Client: What are the two sequences?

Consultant: The target is a phosphopantetheine-binding protein from Cyanophyceae: MSDTNQAKLFEILATVAETDVGKVSSEIDLTALGLSSIDVTEVMFEIEEEFLVEFPDQEDITKRFDGLKTVNDLLTIVNTLIAEKEGG

The starting binder is a nanobody: EVQLVESGGGLVQAGESLRLSCAASGSVGIIKFAGWYRQPPGKQREGVAAILGYGSTYYAESVKGRFAISKANAKNTVYLQMNSLRPEDTAVYYCKVITRRGRYWGQGTQVTVSS

Here is the predicted structure of the unmutated complex.
């Protein structure tokens, strides 16, 4: 992921979590930012709008990506989706 | 000025159902994201259910199978059907709606479930 795309993702996370972007790092759990599973769904929506990608169903995310627990898990999913969009 | 108005809350017995509504007071555009959140007494606000513009729905584990979120785009309204209510569901319920025009929160509606 480019620094610009990561910066956009971190801002989305901070906005939804209602916290400072400086508290966002790739290794932190999404729950440590105060993000419930429903807040993560809101984050996924913002990512879809920002990057013009579509997330698969939540159950498919869990199976395909070994879950969605950390910021890094989310970054991995987003990188994959962007690559699929650009390759298509 | 746009405001979201929640309705349908109240006092019910455990095992009963309630249907919450969240309606915009003006034109907000097409709903792209909507969610229901709740704040139980003495606890932090937590997410309950969400629906995306394509209709995909997501639920907190504690409510899965009992609650159903839906929307009516033509009415700018979001619904939460709450079945098999438990005392643990007691909370102030808030809706959140996101459109191209912005992000909007409701003021909340009280749901109280007595044993």
């Amino acid at each position: 992921m480019s620094d610009t795309n990561q910066a956009k993702l971190f801002e989305i996370l901070a906005t939804v979590a209602e916290t400072d972007v400086g508290k966002v790092s790739s290794e932190i759990d999404l729950t440590a930012l105060g993000l419930s599973s429903i807040d993560v769904t809101e984050v996924m929506f913002e990512i879809e709008e920002e990057f013009l990608v579509e997330f698969p169903d939540q159950e498919d995310i869990t199976k395909r990506f070994d879950g969605l627990k950390t910021v890094n898990d989310l970054l991995t999913i987003v990188n994959t989706l962007i690559a699929e969009k650009e390759g298509g | 000025e746009v405001q979201l108005v929640e309705s349908g809350g109240g006092l019910v017995q455990a095992g009963e159902s309630l249907r919450l509504s969240c309606a915009a007071s003006g034109s907000v555009g097409i709903i792209k994201f909507a969610g229901w959140y709740r704040q139980p007494p003495g606890k932090q606000r937590e997410g309950v259910a969400a629906i995306l513009g394509y209709g995909s729905t997501y639920y907190a584990e504690s409510v899965k199978g009992r609650f159903a979120i839906s929307k009516a785009n033509a009415k700018n309204t979001v619904y939460l059907q709450m079945n098999s209510l438990r005392p643990e569901d007691t909370a102030v319920y808030y809706c959140k709606v996101i459109t191209r025009r912005g992000r909007y929160w409701g003021q909340g509606t009280q749901v109280t479930v007595s044993s």

Numbering runs sequentially along each chain, not by an antibody scheme. All structures and outcomes here are computed, so they are plausible predictions that remain unverified.

Client: Where does the nanobody sit?

Consultant: On an acidic, mostly helical patch of the target: Ala17, Ile38, Asp39, Thr41, Glu42, Phe45, Glu46 and Glu49, plus Glu18 in a loop. The binder's Lys32, Phe33, Leu52 and Ile98 gather around target Phe45, while its Arg45, Lys96 and Arg103 form salt bridges with target Glu18, Glu42 and Glu46, respectively. Each candidate carries one swap in the binder and is compared with the parent, the best design so far.

Client: Might the candidate with arginine in place of Tyr58 be expected to bind more poorly?

Consultant: No; predicted binding is similar. In CDR2, the tyrosine rests against target Thr41 and Gln58. Arginine keeps only the Thr41 contact, and binder Ile98 loses touch with target Glu42. The ring seems dispensable, but the new charge finds no partner, and the parent stays.

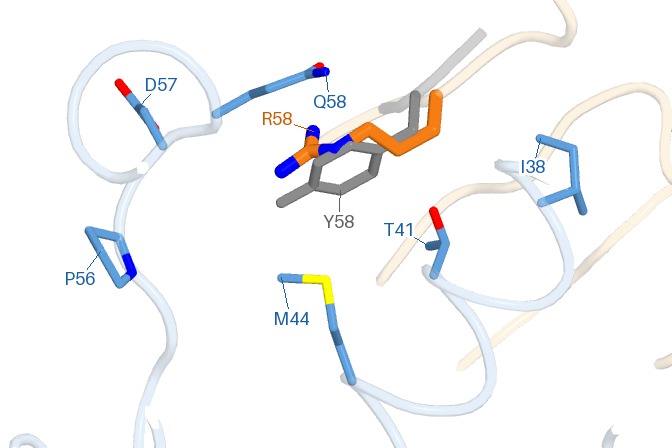
Arginine in place of Tyr58, near target Thr41 and Gln58, with the old side chain gray, the new one orange and target residues blue. Dashes in these pictures mark polar contacts in a single prediction; a bond that most other predictions lack is treated as absent in the text.

Client: Good or bad for binding: histidine in place of Leu52?

Consultant: Neither, in the prediction. This CDR2 leucine lies against target Thr41 and Phe45. Histidine gives up Thr41 but still meets Phe45, which may be enough to break even. Leucine stays.

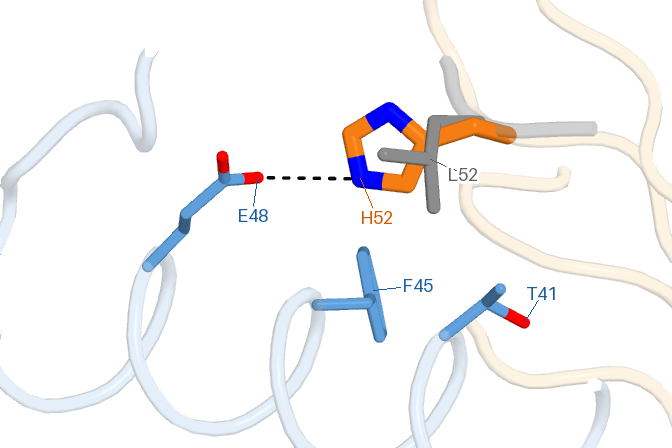
Histidine in place of Leu52, with target Thr41, Phe45 and Glu48.

Client: Comment on whether tryptophan in place of Tyr54 favours or disfavours binding.

Consultant: It is predicted to do neither. This CDR2 tyrosine only grazes target Glu54, and tryptophan makes no lasting contact. A larger ring presumably has little to bury at the rim of the interface, so it is not kept.

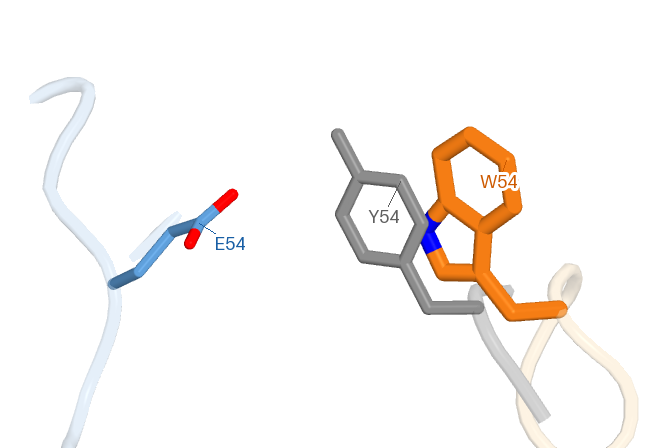
Tryptophan in place of Tyr54, with target Glu54.

Client: Might tyrosine in place of Ser56 be expected to weaken binding?

Consultant: Yes, poorer binding is expected. The serine, also in CDR2, just brushes target Asp57. With tyrosine the binder has no reliable placement, so there are no new contacts to read. The ring may be too bulky here, though that is a guess. Serine stays.

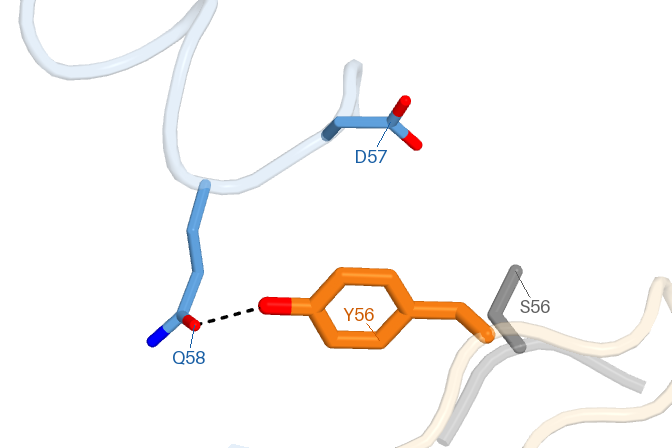
Tyrosine in place of Ser56, with target Asp57 and Gln58.

Client: Good or bad: phenylalanine in place of Tyr54?

Consultant: Neither; modelled binding is about the same. Removing the hydroxyl ends the faint contact with target Glu54. Together with the tryptophan result, that suggests the contact is worth little. The parent is unchanged.

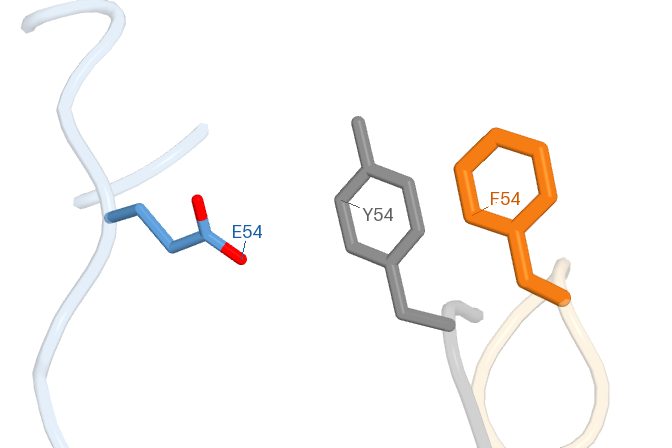
Phenylalanine in place of Tyr54, with target Glu54.

Client: Does glycine in place of Leu52 favour or disfavour binding?

Consultant: It disfavours predicted binding and is dropped. Glycine has no side chain to cover target Thr41 and Phe45, and the docking becomes uncertain. Since histidine is tolerated, the position probably needs some bulk, although glycine could also loosen the loop.

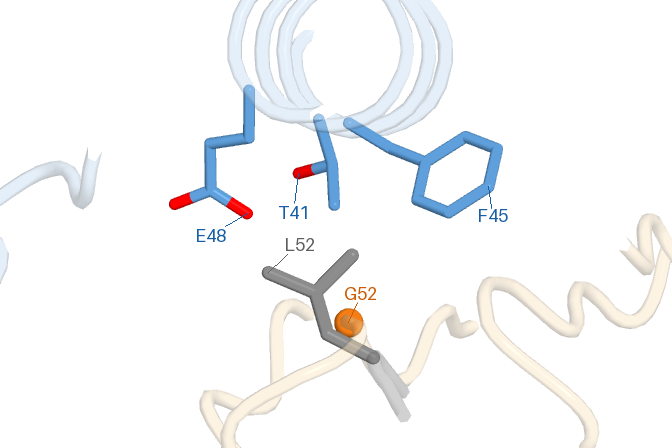
Glycine in place of Leu52, with target Thr41, Phe45 and Glu48.

Client: Might asparagine in place of Arg100 be expected to give poorer binding?

Consultant: No; it should be similar. Neither residue engages the target consistently from this CDR3 position. Even beside an acidic surface, an unpaired positive charge appears to add little. The parent keeps its arginine.

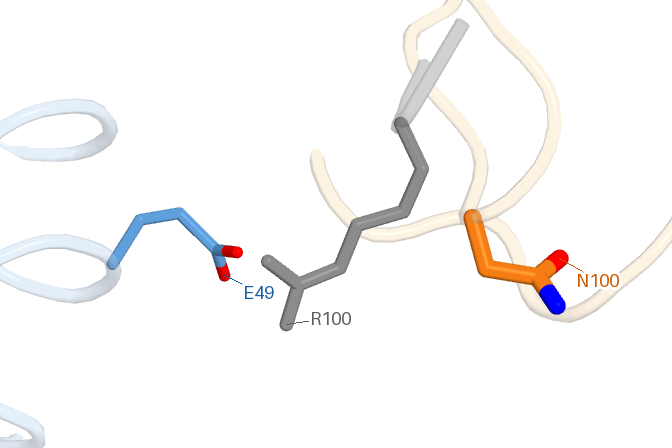
Asparagine in place of Arg100, with target Glu49.

Client: Good or bad for binding: glutamine in place of Ala50?

Consultant: Good, by prediction, and this candidate becomes the parent. The small CDR2 alanine touches target Thr41. Glutamine reaches target Ile38, lying against it and hydrogen bonding to its backbone. The binder shifts, so its Tyr37 leaves target Ile38 and its Ile98 leaves target Glu42. The likely gain is a side chain long enough to fill the space, with an amide that fixes it to the main chain.

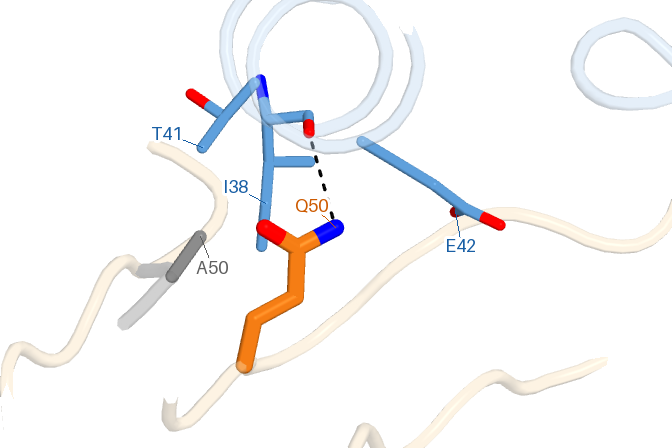
Glutamine in place of Ala50, with target Ile38, Thr41 and Glu42.

Client: Comment on leucine in place of Phe33: does it favour binding or not?

Consultant: It strongly disfavours predicted binding. The CDR1 phenylalanine sits against target Glu42 and Phe45, in the middle of the site. With leucine, no dependable arrangement of the complex emerges. Being hydrophobic is apparently not enough, and the broad, flat ring probably matters. Phenylalanine stays.

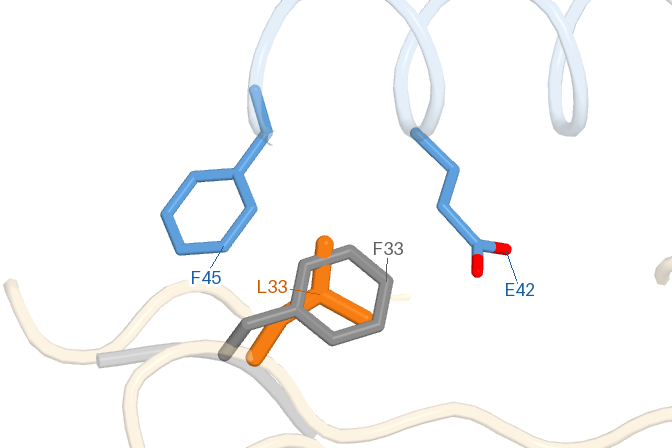
Leucine in place of Phe33, with target Glu42 and Phe45.

Client: Might the candidate with serine in place of Gly29 be expected to bind more poorly?

Consultant: No; it should bind better, and it is the new parent. Neither residue holds a contact with the target, so the interface does not explain the gain. Serine allows fewer backbone shapes than glycine and might steady CDR1, but that is speculation.

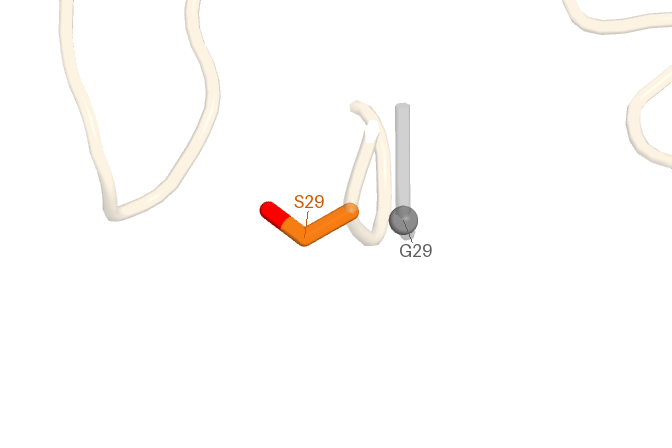
Serine in place of Gly29, with no target residue close enough to draw.

Client: Good or bad: valine in place of Lys32?

Consultant: Bad, with a large predicted loss. In the current parent, this CDR1 lysine leans on target Phe45 and forms a salt bridge with target Glu49. Valine keeps the Phe45 contact but cannot make the bridge. The binder shifts, bringing its Tyr54 against target Glu48 and Glu54, which evidently does not compensate. Leaving Glu49 unpaired may be part of the cost. Lysine stays.

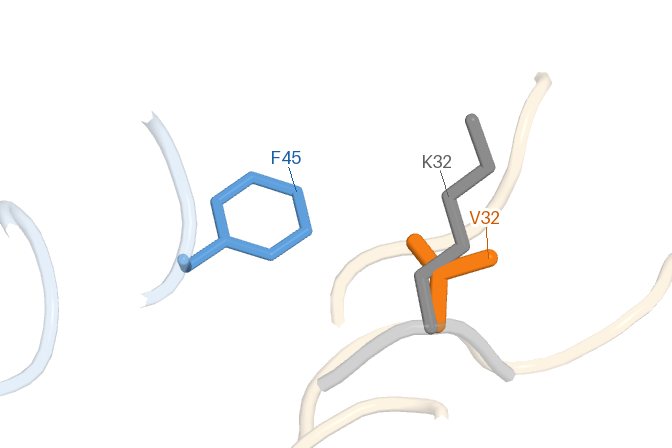
Valine in place of Lys32, with target Phe45 and the old binder laid onto the new pose.

Client: Comment on whether arginine in place of Leu52 favours or disfavours binding.

Consultant: It favours predicted binding and is carried forward. In this parent, leucine no longer has a stable hold on the target. Arginine stretches along target Phe45 and hydrogen bonds to the backbone of target Thr41, while binder Gln50 gains its own hydrogen bond to Thr41. A long chain with a polar tip seems to suit a spot where an aromatic ring adjoins an accessible backbone.

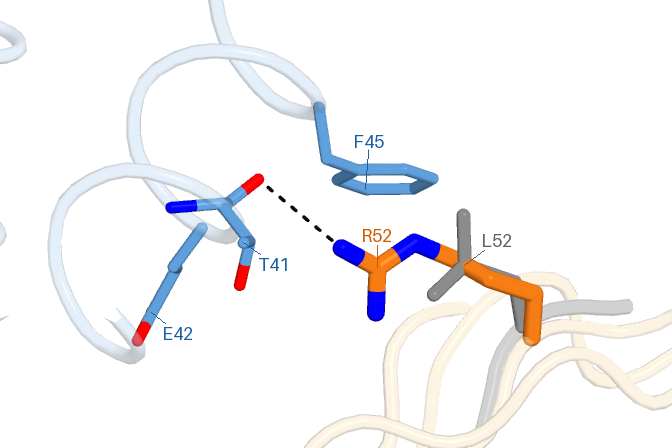
Arginine in place of Leu52, with target Thr41, Glu42 and Phe45.

Client: Might alanine in place of Gln50 now be expected to weaken binding?

Consultant: Yes, far poorer binding is expected. Glutamine hydrogen bonds to target Thr41 and the Ile38 backbone, and nestles against target Ile38 and Glu42. Alanine hardly reaches Ile38 and Thr41. Binder Tyr37 returns to target Ile38, while binder Arg52 trades its backbone bond for a salt bridge with target Glu48. This suggests that Gln50 and Arg52 support each other, and both stay.

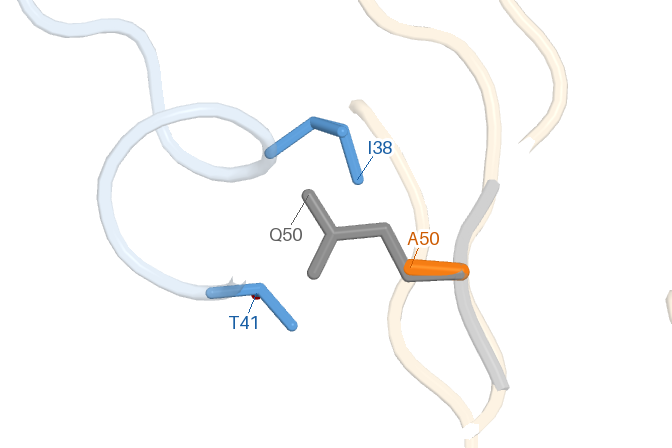
Alanine in place of Gln50, with target Ile38 and Thr41 and the old binder laid onto the new pose.

Client: Good or bad for binding: tyrosine in place of Arg52?

Consultant: Bad, and markedly so in the prediction. Like arginine, tyrosine meets target Phe45 and hydrogen bonds to the target's Thr41 backbone, and it also presses against Thr41. However, binder Gln50 loses its hydrogen bond to that threonine. The rigid ring may disturb its neighbour, or the missing charge may matter. Arginine stays.

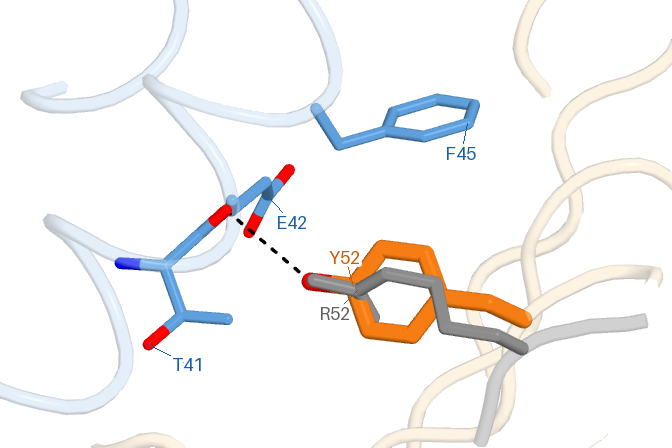
Tyrosine in place of Arg52, with target Thr41, Glu42 and Phe45.

Client: Does phenylalanine in place of Arg52 favour or disfavour binding?

Consultant: It heavily disfavours modelled binding and is set aside. The ring contacts target Thr41 and Phe45 but cannot make arginine's backbone bond, and binder Gln50 again loses its bond to Thr41. Tyrosine keeps the backbone bond and also fares much worse, so that bond alone seems insufficient to explain arginine's advantage.

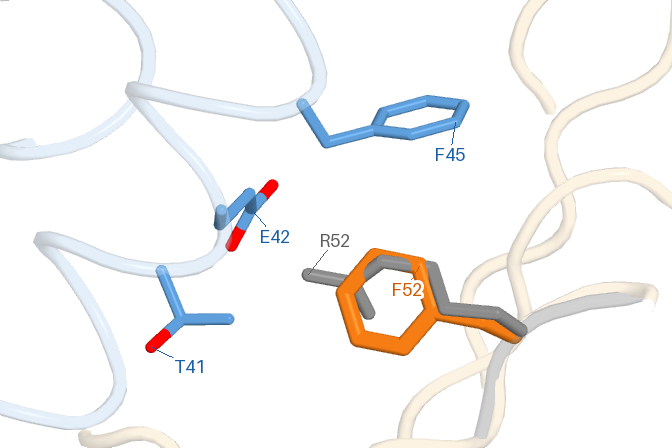
Phenylalanine in place of Arg52, with target Thr41, Glu42 and Phe45.

Client: Might the candidate with isoleucine in place of Lys32 be expected to bind more poorly?

Consultant: No; binding should be similar, so the parent stands. Isoleucine keeps the contact with target Phe45 and loses the bridge to target Glu49, but binder Arg100 takes over that pairing. This may explain the contrast with valine, though isoleucine is also larger and sits in a different parent.

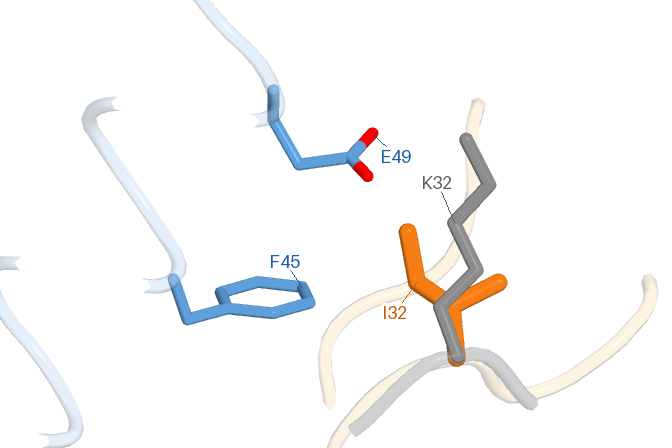
Isoleucine in place of Lys32, with target Phe45 and Glu49.

Client: Good or bad: glutamine in place of Phe33?

Consultant: Bad; predicted binding falls sharply. Glutamine still touches target Phe45 and adds a hydrogen bond to target Glu46, but it loses the ring's contact with target Glu42. Binder Gln50 lets go of target Ile38 and merely rests on Thr41, its hydrogen bonds gone. Binder Tyr37 meets target Ile38, and binder Arg52 pairs with target Glu48. The ring is retained, as it seems to keep the surrounding contacts aligned.

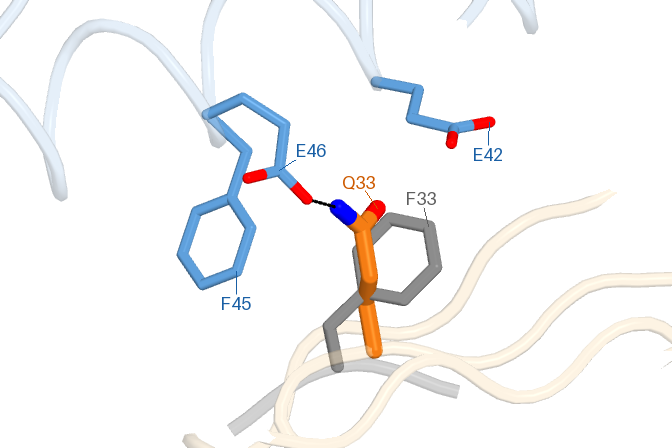
Glutamine in place of Phe33, with target Glu42, Phe45 and Glu46.

Client: Comment on whether arginine in place of Lys32 favours or disfavours binding.

Consultant: It is expected to do neither. Arginine reproduces both the contact with target Phe45 and the bridge to target Glu49. Either long, positive side chain appears to serve, and lysine remains.

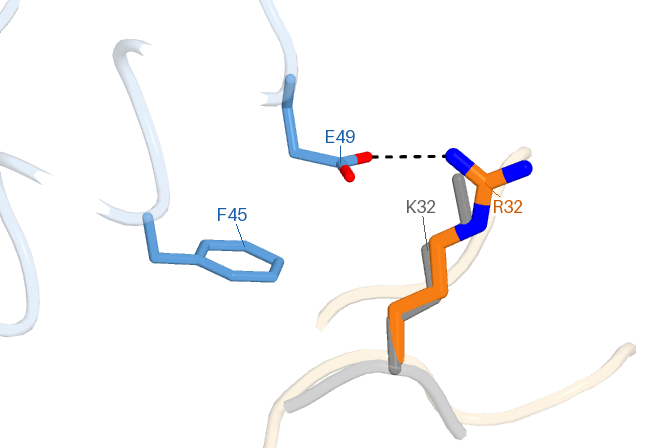
Arginine in place of Lys32, with target Phe45 and Glu49.

Client: Might tyrosine in place of Arg103 be expected to give poorer binding?

Consultant: Yes, much poorer binding is predicted. This CDR3 arginine forms a salt bridge with target Glu46. Tyrosine lies against the same glutamate and hydrogen bonds to it, but a neutral hydroxyl is probably a weak substitute for a positive charge on so acidic a face. Arginine stays.

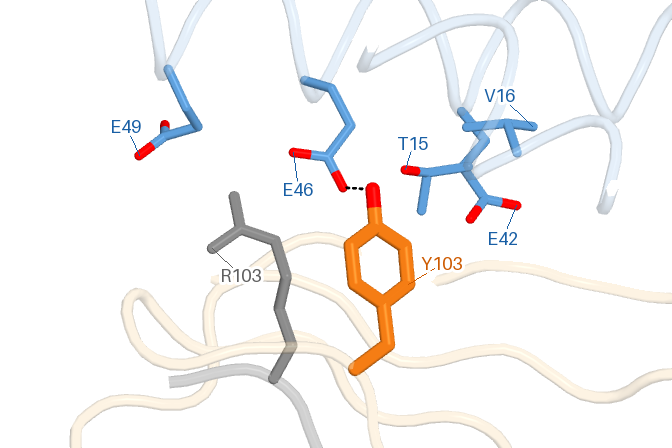
Tyrosine in place of Arg103, with target Glu46 and nearby Thr15, Val16, Glu42 and Glu49.

Client: Which design comes out best overall?

Consultant: The one with serine in place of Gly29, glutamine in place of Ala50 and arginine in place of Leu52. It is predicted to bind far better than the start, with moderate confidence in the modelled interface.

Its sequence is: EVQLVESGGGLVQAGESLRLSCAASGSVSIIKFAGWYRQPPGKQREGVAQIRGYGSTYYAESVKGRFAISKANAKNTVYLQMNSLRPEDTAVYYCKVITRRGRYWGQGTQVTVSS

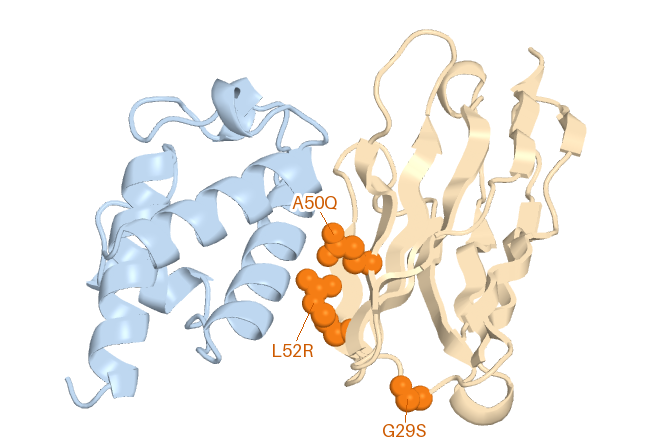
The whole final complex, with the target pale blue, the binder pale orange and side chains that differ from the start as orange spheres.

Client: So what does this target want from a binder?

Consultant: The predictions favour an aromatic ring at binder position 33, against target Glu42 and Phe45, and long hydrogen-bonding side chains beside it: Gln50 for target Ile38 and Thr41, and Arg52 for the Thr41 backbone and Phe45. They also favour positive charges placed to meet glutamates, especially Arg103 for target Glu46. Lysine or arginine at binder position 32 serves target Glu49, and isoleucine is tolerated there with Arg100 supplying the bridge.

Binder Arg45 pairs with target Glu18, Tyr37 and Lys96 hold target Glu42, and Ile98 covers target Phe45, but no swap tests their importance. Ser29 is favoured without a clear reason, while binder positions 54, 58 and 100 tolerate the swaps tried.

The predictions argue against leucine or glutamine at binder position 33, alanine at 50, glycine, tyrosine or phenylalanine at 52, valine at 32, and tyrosine at 56 or 103. Above all, they favour swaps that preserve the hydrogen bonds around target Ile38 and Thr41 and keep the neighbouring glutamates paired.